# A nanobody against the helical face of dihydroneopterin aldolase

A lysine juts from a helix of bacterial dihydroneopterin aldolase, with an arginine beside it and a greasy patch nearby. This is where our starting nanobody sits. Every structure and outcome here comes from computational prediction, not experiment.

The target: MKIFFEGLELETIIGLWDWERKEKRIILCDCIVEFDYQKSDAIEDTINYADLATSFRKIAQDQSYYLLERLLEDLKTFMHENIPQLLAYQIKLTKIDVLEHAKCCGVEDTWSKSNKHSI

The starting nanobody: QVQLQESGGGLVQAGGSLRLSCAASGSSFPISAMDWDRQAPGKQRELVATIFSGGFTYYADSVKGRFTISRDNAKNTVYLQMNSLKPEDTAVYYCNAETEDDDGRYYDYWGQGTQVTVSS

The predicted pose of the binder on its target:
Amino acid sequence: MKIFFEGLELETIIGLWDWERKEKRIILCDCIVEFDYQKSDAIEDTINYADLATSFRKIAQDQSYYLLERLLEDLKTFMHENIPQLLAYQIKLTKIDVLEHAKCCGVEDTWSKSNKHSI
Amino acid sequence: QVQLQESGGGLVQAGGSLRLSCAASGSSFPISAMDWDRQAPGKQRELVATIFSGGFTYYADSVKGRFTISRDNAKNTVYLQMNSLKPEDTAVYYCNAETEDDDGRYYDYWGQGTQVTVSS
């Protein structure tokens, strides 16, 4: 089973420059999570994407970061610790308007329980 | 609005355990998360643990594996089980409740704090 959200707005202090440290900025988060779904209609047997999104927003709001990679690592660790049936994820964090000649920049990582083999 | 009542603080020997409780009342909006924060003398307040309405939890690195946050929805109460206490855990512990309104605005409510003292 996969759940996802796209364009989730995370408010955080992020970056090394003095002007970046003065107020919170919006970082965009795209996240796909794969987990072992138990075929039931019980909420405790699935992952609620709204709860995950709320958790990510609170983590970002409650912390400050110099590096986008550190925020990404915190969100990855959160998923590993809270999702016992986790099989895989893809997560991307995007800064807009920080590079003079680029629309955006960011970090992305993927993880899966099974190694990436051609078997 | 939301009123928070902490209890369970006190003096304990290093290696000992305490259980903090925080009872919430009076909310007009669903509580999205409840936190335990702490502030030691001369230090900034730090987040200790969070429990989200969906049951997800977050722990600061300094307490991970020793502290457990839990919730009783029927009592609207959050607990912090503190095991393997160290002198460094000595602080005033504050309960926080966060609500989210229909517009996605967050509101924070704070308790008065409870003192935890860990003697060596």

Numbering runs sequentially along each chain, without an antibody scheme. The lysine is the target's Lys58, its neighbour is Arg57, and the patch centres on Phe78. Swaps are always in the binder, and each mutant is compared with its parent, the best design up to that point.

## The Phe78 patch and its charged neighbours

The first mutant combines D35G and F56Q. The binder's Asp35, in CDR1, forms a salt bridge with target Lys58, close to the like-charged Asp62. Phe56, in CDR2, rests on the target's Asp51, Leu52, Phe78 and Asn82. Following these swaps, the predicted complex is less stable. No reliable pose emerges, perhaps because a charge pair and a hydrophobic contact go together.

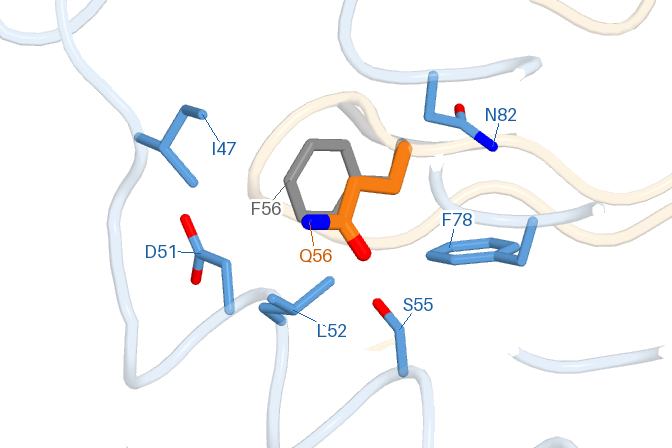
F56Q laid onto the parent's pose near target Leu52, Phe78 and Asn82, with the old side chain gray, the new one orange and target residues blue. Each close-up shows one of several predicted models, with close polar atoms joined by dashes; the description keeps to bonds found in a majority of the models.

Next come G54L, at a CDR2 glycine that grazes target Asp51, and F56Y, at the ring lying on the patch. Predicted binding seems weaker than the parent's. The binder cannot be placed with confidence, so contacts cannot tell us whether the leucine or the added hydroxyl is responsible.

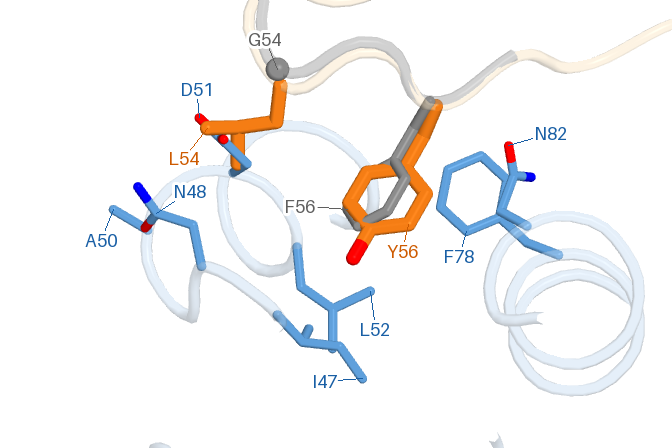
G54L and F56Y laid onto the parent's pose near target Asp51, Leu52 and Phe78.

D35Y replaces the aspartate paired with target Lys58, while G104L enlarges a CDR3 glycine that brushes target Arg57. Once they are introduced, the modelled interaction weakens. The pose is again uncertain; bulky, uncharged side chains may be poor partners for these positive residues.

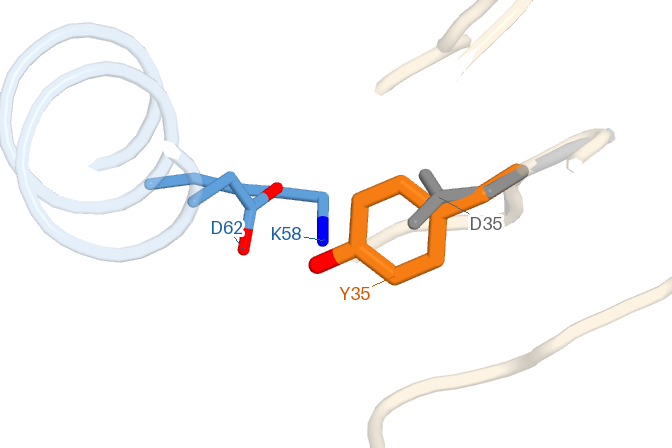
D35Y laid onto the parent's pose beside target Lys58 and Asp62.

F56L changes the ring on the patch, and E100Y removes a CDR3 glutamate bridged to target Arg57. The computed complex is less stable, with no dependable pose. Either the smaller hydrophobe or the missing charge could be the cause.

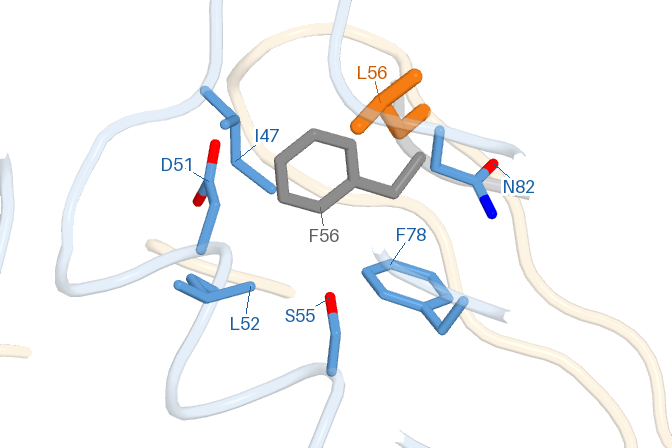
F56L near target Leu52, Phe78 and Asn82.

F56W alone alters the ring against target Asp51, Leu52, Phe78 and Asn82. Predicted binding is far stronger, and this mutant becomes the parent. Trp56 keeps those contacts, reaches the target's Ile47 and Ile83, and hydrogen-bonds to the backbone of Asn82. The binder's Glu98 also gains a salt bridge to target Arg57. The indole probably suits this spot because it covers more greasy surface while offering an NH to a backbone carbonyl.

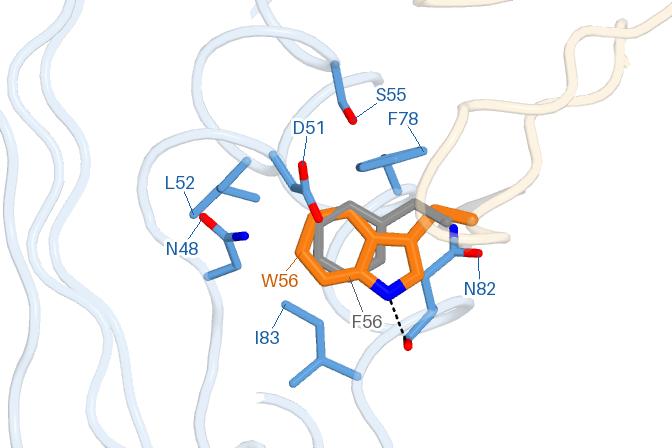
F56W among target Leu52, Phe78, Asn82 and Ile83.

## Along the CDR2 hairpin

D35E lengthens the acid paired with target Lys58, and F52R replaces a ring touching the target's Ser55, Lys58 and Phe78. With both in place, the predicted interaction weakens. The binder docks differently: Glu35 pairs with target Lys113, while Arg52 lies against Glu81, Ile83, Pro84 and Leu86 and bonds to the backbone of His80 and Ile83. A positive side chain beside Lys58 may disfavour the original pose.

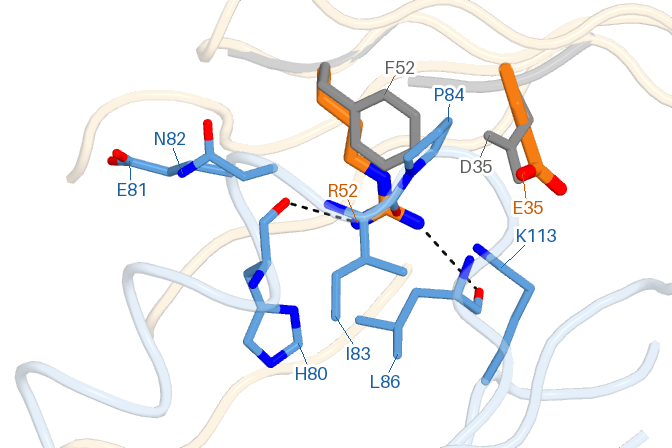
F52R and D35E, with the old binder laid onto the new pose, near target His80, Ile83 and Lys113.

Y58F trims a binder tyrosine that touches target Ile59 and Phe78 and hydrogen-bonds to Asp74. It comes with D102E, at a CDR3 position with no lasting target contact. The modelled complex is more stable, and both swaps carry forward. Phe58 gives up the hydrogen bond but nestles against the target's Ile59, Gln63, Asp74 and Phe78, although the binder's Asp61 now nears the like-charged Asp74. Glu102 stays clear of the target, so a snugger ring is the likelier explanation, though it is not tested alone.

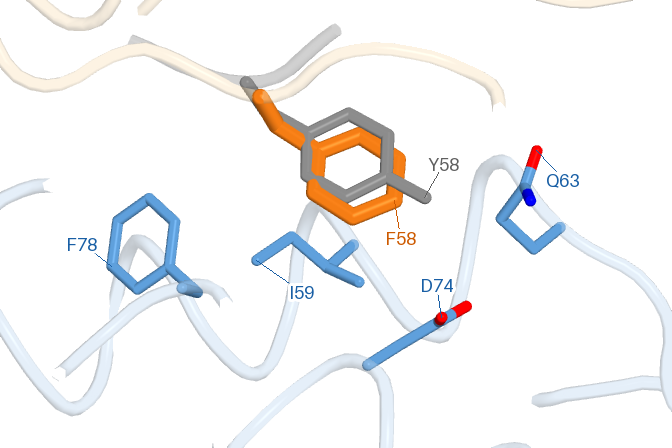
Y58F beside target Ile59, Gln63, Asp74 and Phe78.

F58W enlarges that same ring, and T57N changes a threonine whose backbone bonds to target Asn82. Predicted binding seems far weaker than the parent's. No trustworthy pose is found, leaving it open whether crowding or a disturbed hairpin is to blame.

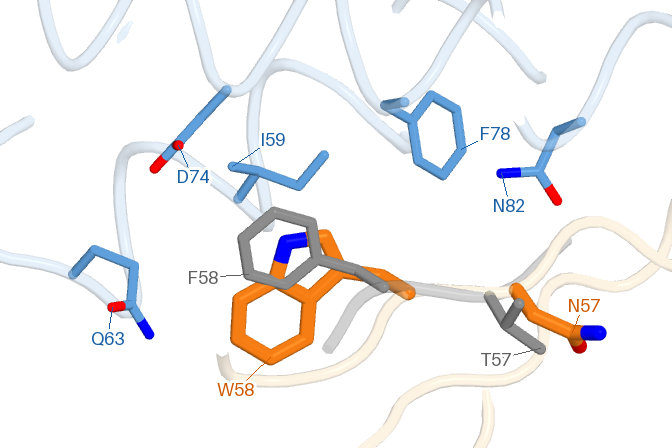
F58W and T57N near target Ile59, Phe78 and Asn82.

G54N and Y107T, in CDR2 and CDR3, change residues with no persistent hold on the target. Once they are introduced, the computed interaction strengthens, giving a new parent. Asn54 hydrogen-bonds to target Asp51, while Thr107 makes no steady contact. An amide donor beside a carboxylate is a plausible gain, but an indirect effect of Thr107 cannot be excluded.

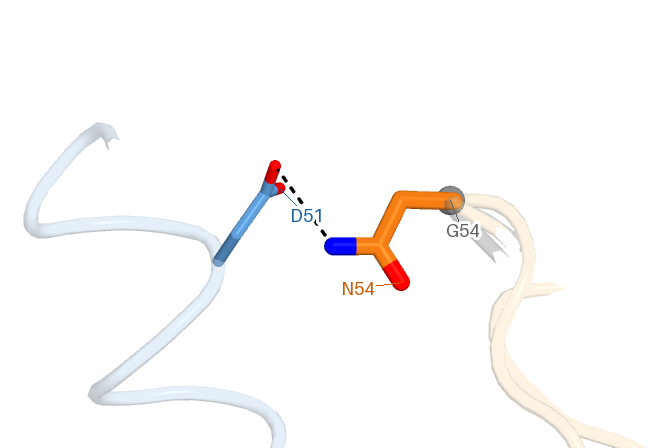
G54N next to target Asp51.

## Around Arg57, Lys58 and Ile59

D35R and E98R reverse two binder charges: Asp35 pairs with target Lys58, and Glu98 with both Arg57 and Lys58. The predicted complex is far less stable. The binder has no convincing placement, most likely because attraction to this positive ridge turns into repulsion.

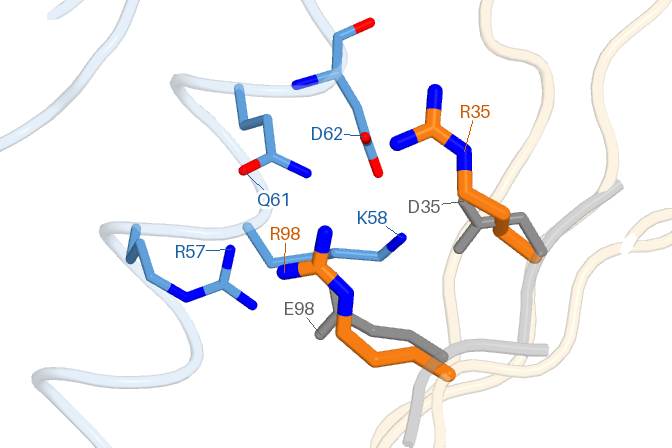
D35R and E98R laid onto the parent's pose near target Arg57, Lys58 and Asp62.

F58L, by itself, replaces the ring touching target Ile59, Gln63, Asp74 and Phe78. Binding is expected to be far weaker. Leu58 reaches only Ile59 and Phe78, and the binder's Glu98 loses its bridge to target Arg57 and its packing against Lys58. The binder's Asn54 leans on target Asp51 and its Asp61 escapes Asp74, but that does not compensate. Leucine probably fills this space less well than a flat ring.

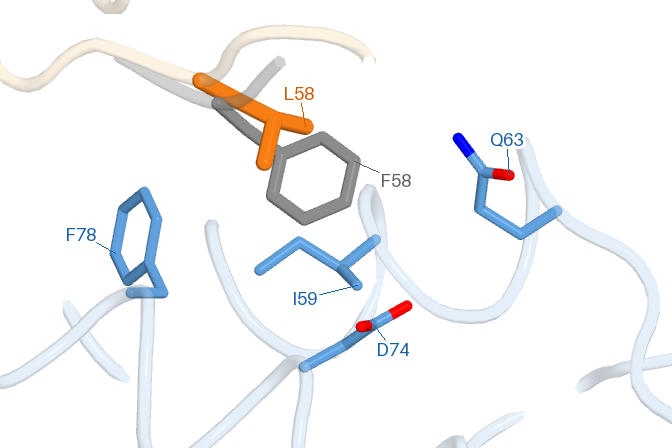
F58L beside target Ile59, Gln63, Asp74 and Phe78.

F52Y adds a hydroxyl to the ring between target Ser55, Lys58 and Phe78, while T57F enlarges the residue backbone-bonded to Asn82. The modelled interaction weakens sharply. Tyr52 adds a hydrogen bond to the backbone of target Ser55, and Phe57 lies against Glu81 and Asn82. But the pose shifts, pulling Trp56 off target Ile83 and loosening Glu98's packing against Lys58. The new contacts seem to cost better ones.

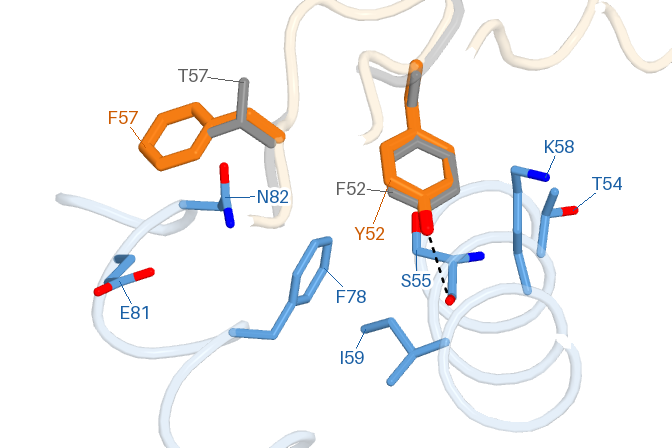
F52Y and T57F near target Ser55, Lys58, Phe78 and Asn82.

A33Y enlarges a CDR1 alanine resting on target Lys58, and D108Y replaces a CDR3 aspartate that skims Lys58 and Gln61. The computed complex is less stable. Tyr33 still touches the lysine and Tyr108 finds no regular partner, while Glu98 loses its bridges to both Arg57 and Lys58. The ring at 33 may crowd out that glutamate.

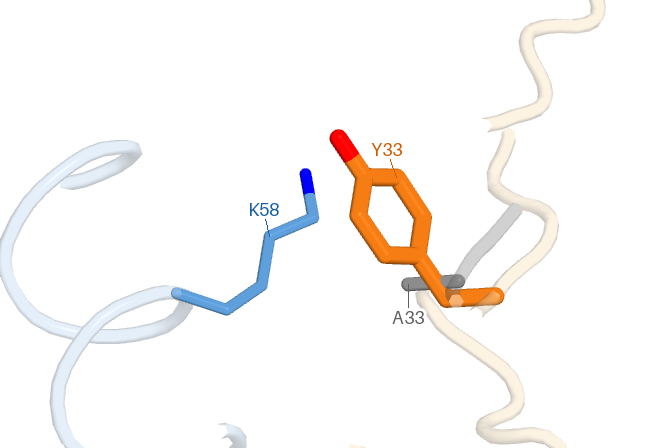
A33Y against target Lys58.

F58W, at the ring beside target Ile59 and Phe78, is now paired with D108H, at the aspartate near Lys58. Predicted binding seems far below the parent's. Trp58 keeps Ile59, Gln63 and Phe78 but loses Asp74, and His108 has no firm contact. The binder's Glu98 and Tyr106 both let go of target Arg57, and Glu98 fits less closely against Lys58. Both mutants containing Trp58 fare badly, suggesting it is too large, though neither isolates it.

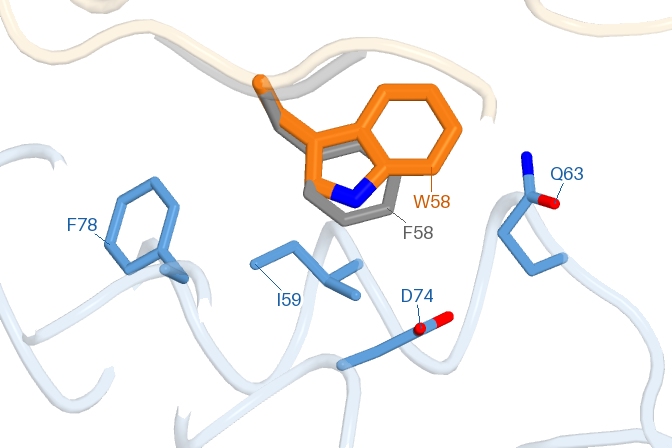
F58W beside target Ile59, Gln63, Asp74 and Phe78.

D35N neutralises the partner of target Lys58, and W56Q replaces the indole spread across the patch. The predicted interaction weakens greatly. The binder adopts another pose, with Asn35 just brushing target Lys113 and Gln56 holding nothing. Losing a charged and a hydrophobic anchor together probably leaves too little to keep it seated.

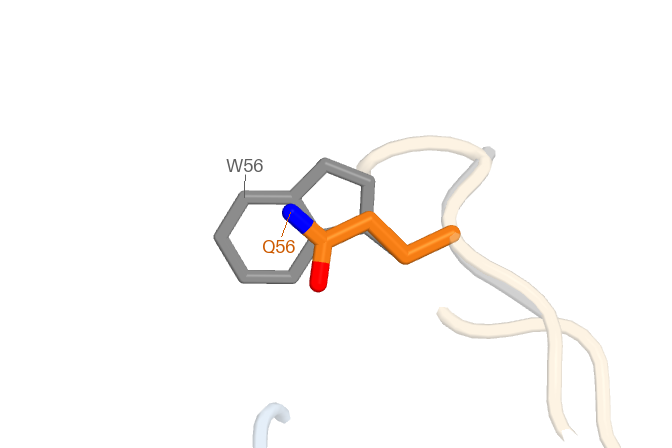
W56Q, with the old binder laid onto the new pose and no target residue close enough to draw.

T50M lengthens a CDR2 residue touching target Lys58, and Y106L replaces the CDR3 ring lying on Arg57. The modelled complex is less stable. Met50 extends to the target's Ile59 and Asp62, while the binder's Leu47 meets Gln63 and its Asp108 bridges to Lys58. However, Leu106 and Glu98 both lose Arg57, which may outweigh those gains.

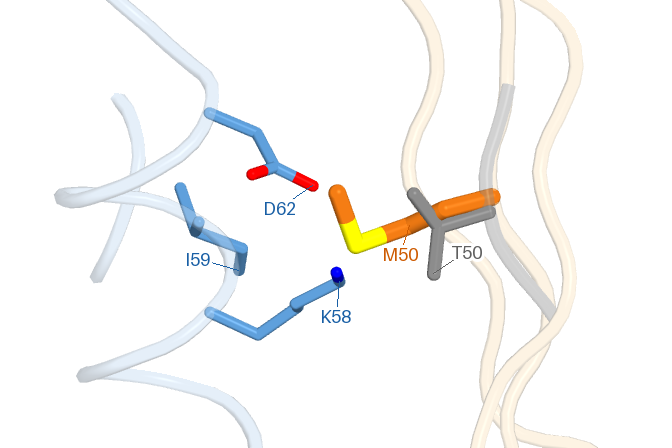
T50M near target Lys58, Ile59 and Asp62.

## The interface as a whole

The best design carries G54N, F56W, Y58F, D102E and Y107T. It has a confidently modelled interface and is predicted to bind far better than the start.

Its sequence: QVQLQESGGGLVQAGGSLRLSCAASGSSFPISAMDWDRQAPGKQRELVATIFSNGWTFYADSVKGRFTISRDNAKNTVYLQMNSLKPEDTAVYYCNAETEDEDGRYTDYWGQGTQVTVSS

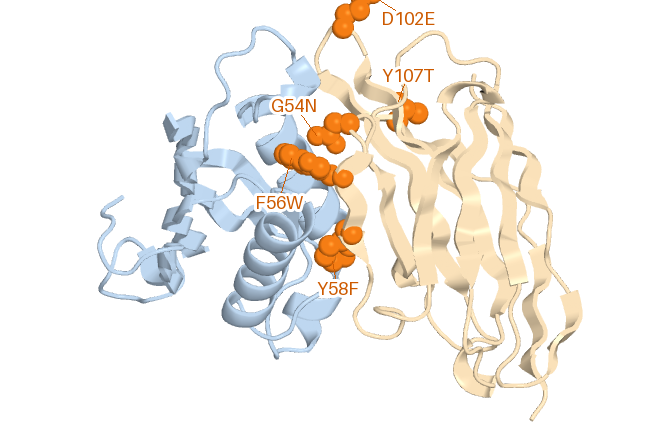
The final complex, with the target pale blue, the binder pale orange and side chains that differ from the start as orange spheres.

The predictions favour aromatic binder residues around target Phe78: tryptophan at 56, the clearest single gain, and phenylalanine at 52 and 58. At the edge of that patch, they favour designs with Asn54 donating to target Asp51 and Thr57 backbone-bonded to Asn82. Against the target's Arg57 and Lys58, they favour acids at binder positions 35 and 98, tyrosine at 106, and small residues at 33 and 50, although this evidence comes from paired swaps.

They argue against positive charge facing that ridge, a small polar side chain at 56, leucine and probably tryptophan at 58, and added bulk that gains a local contact while dislodging Trp56 or Glu98.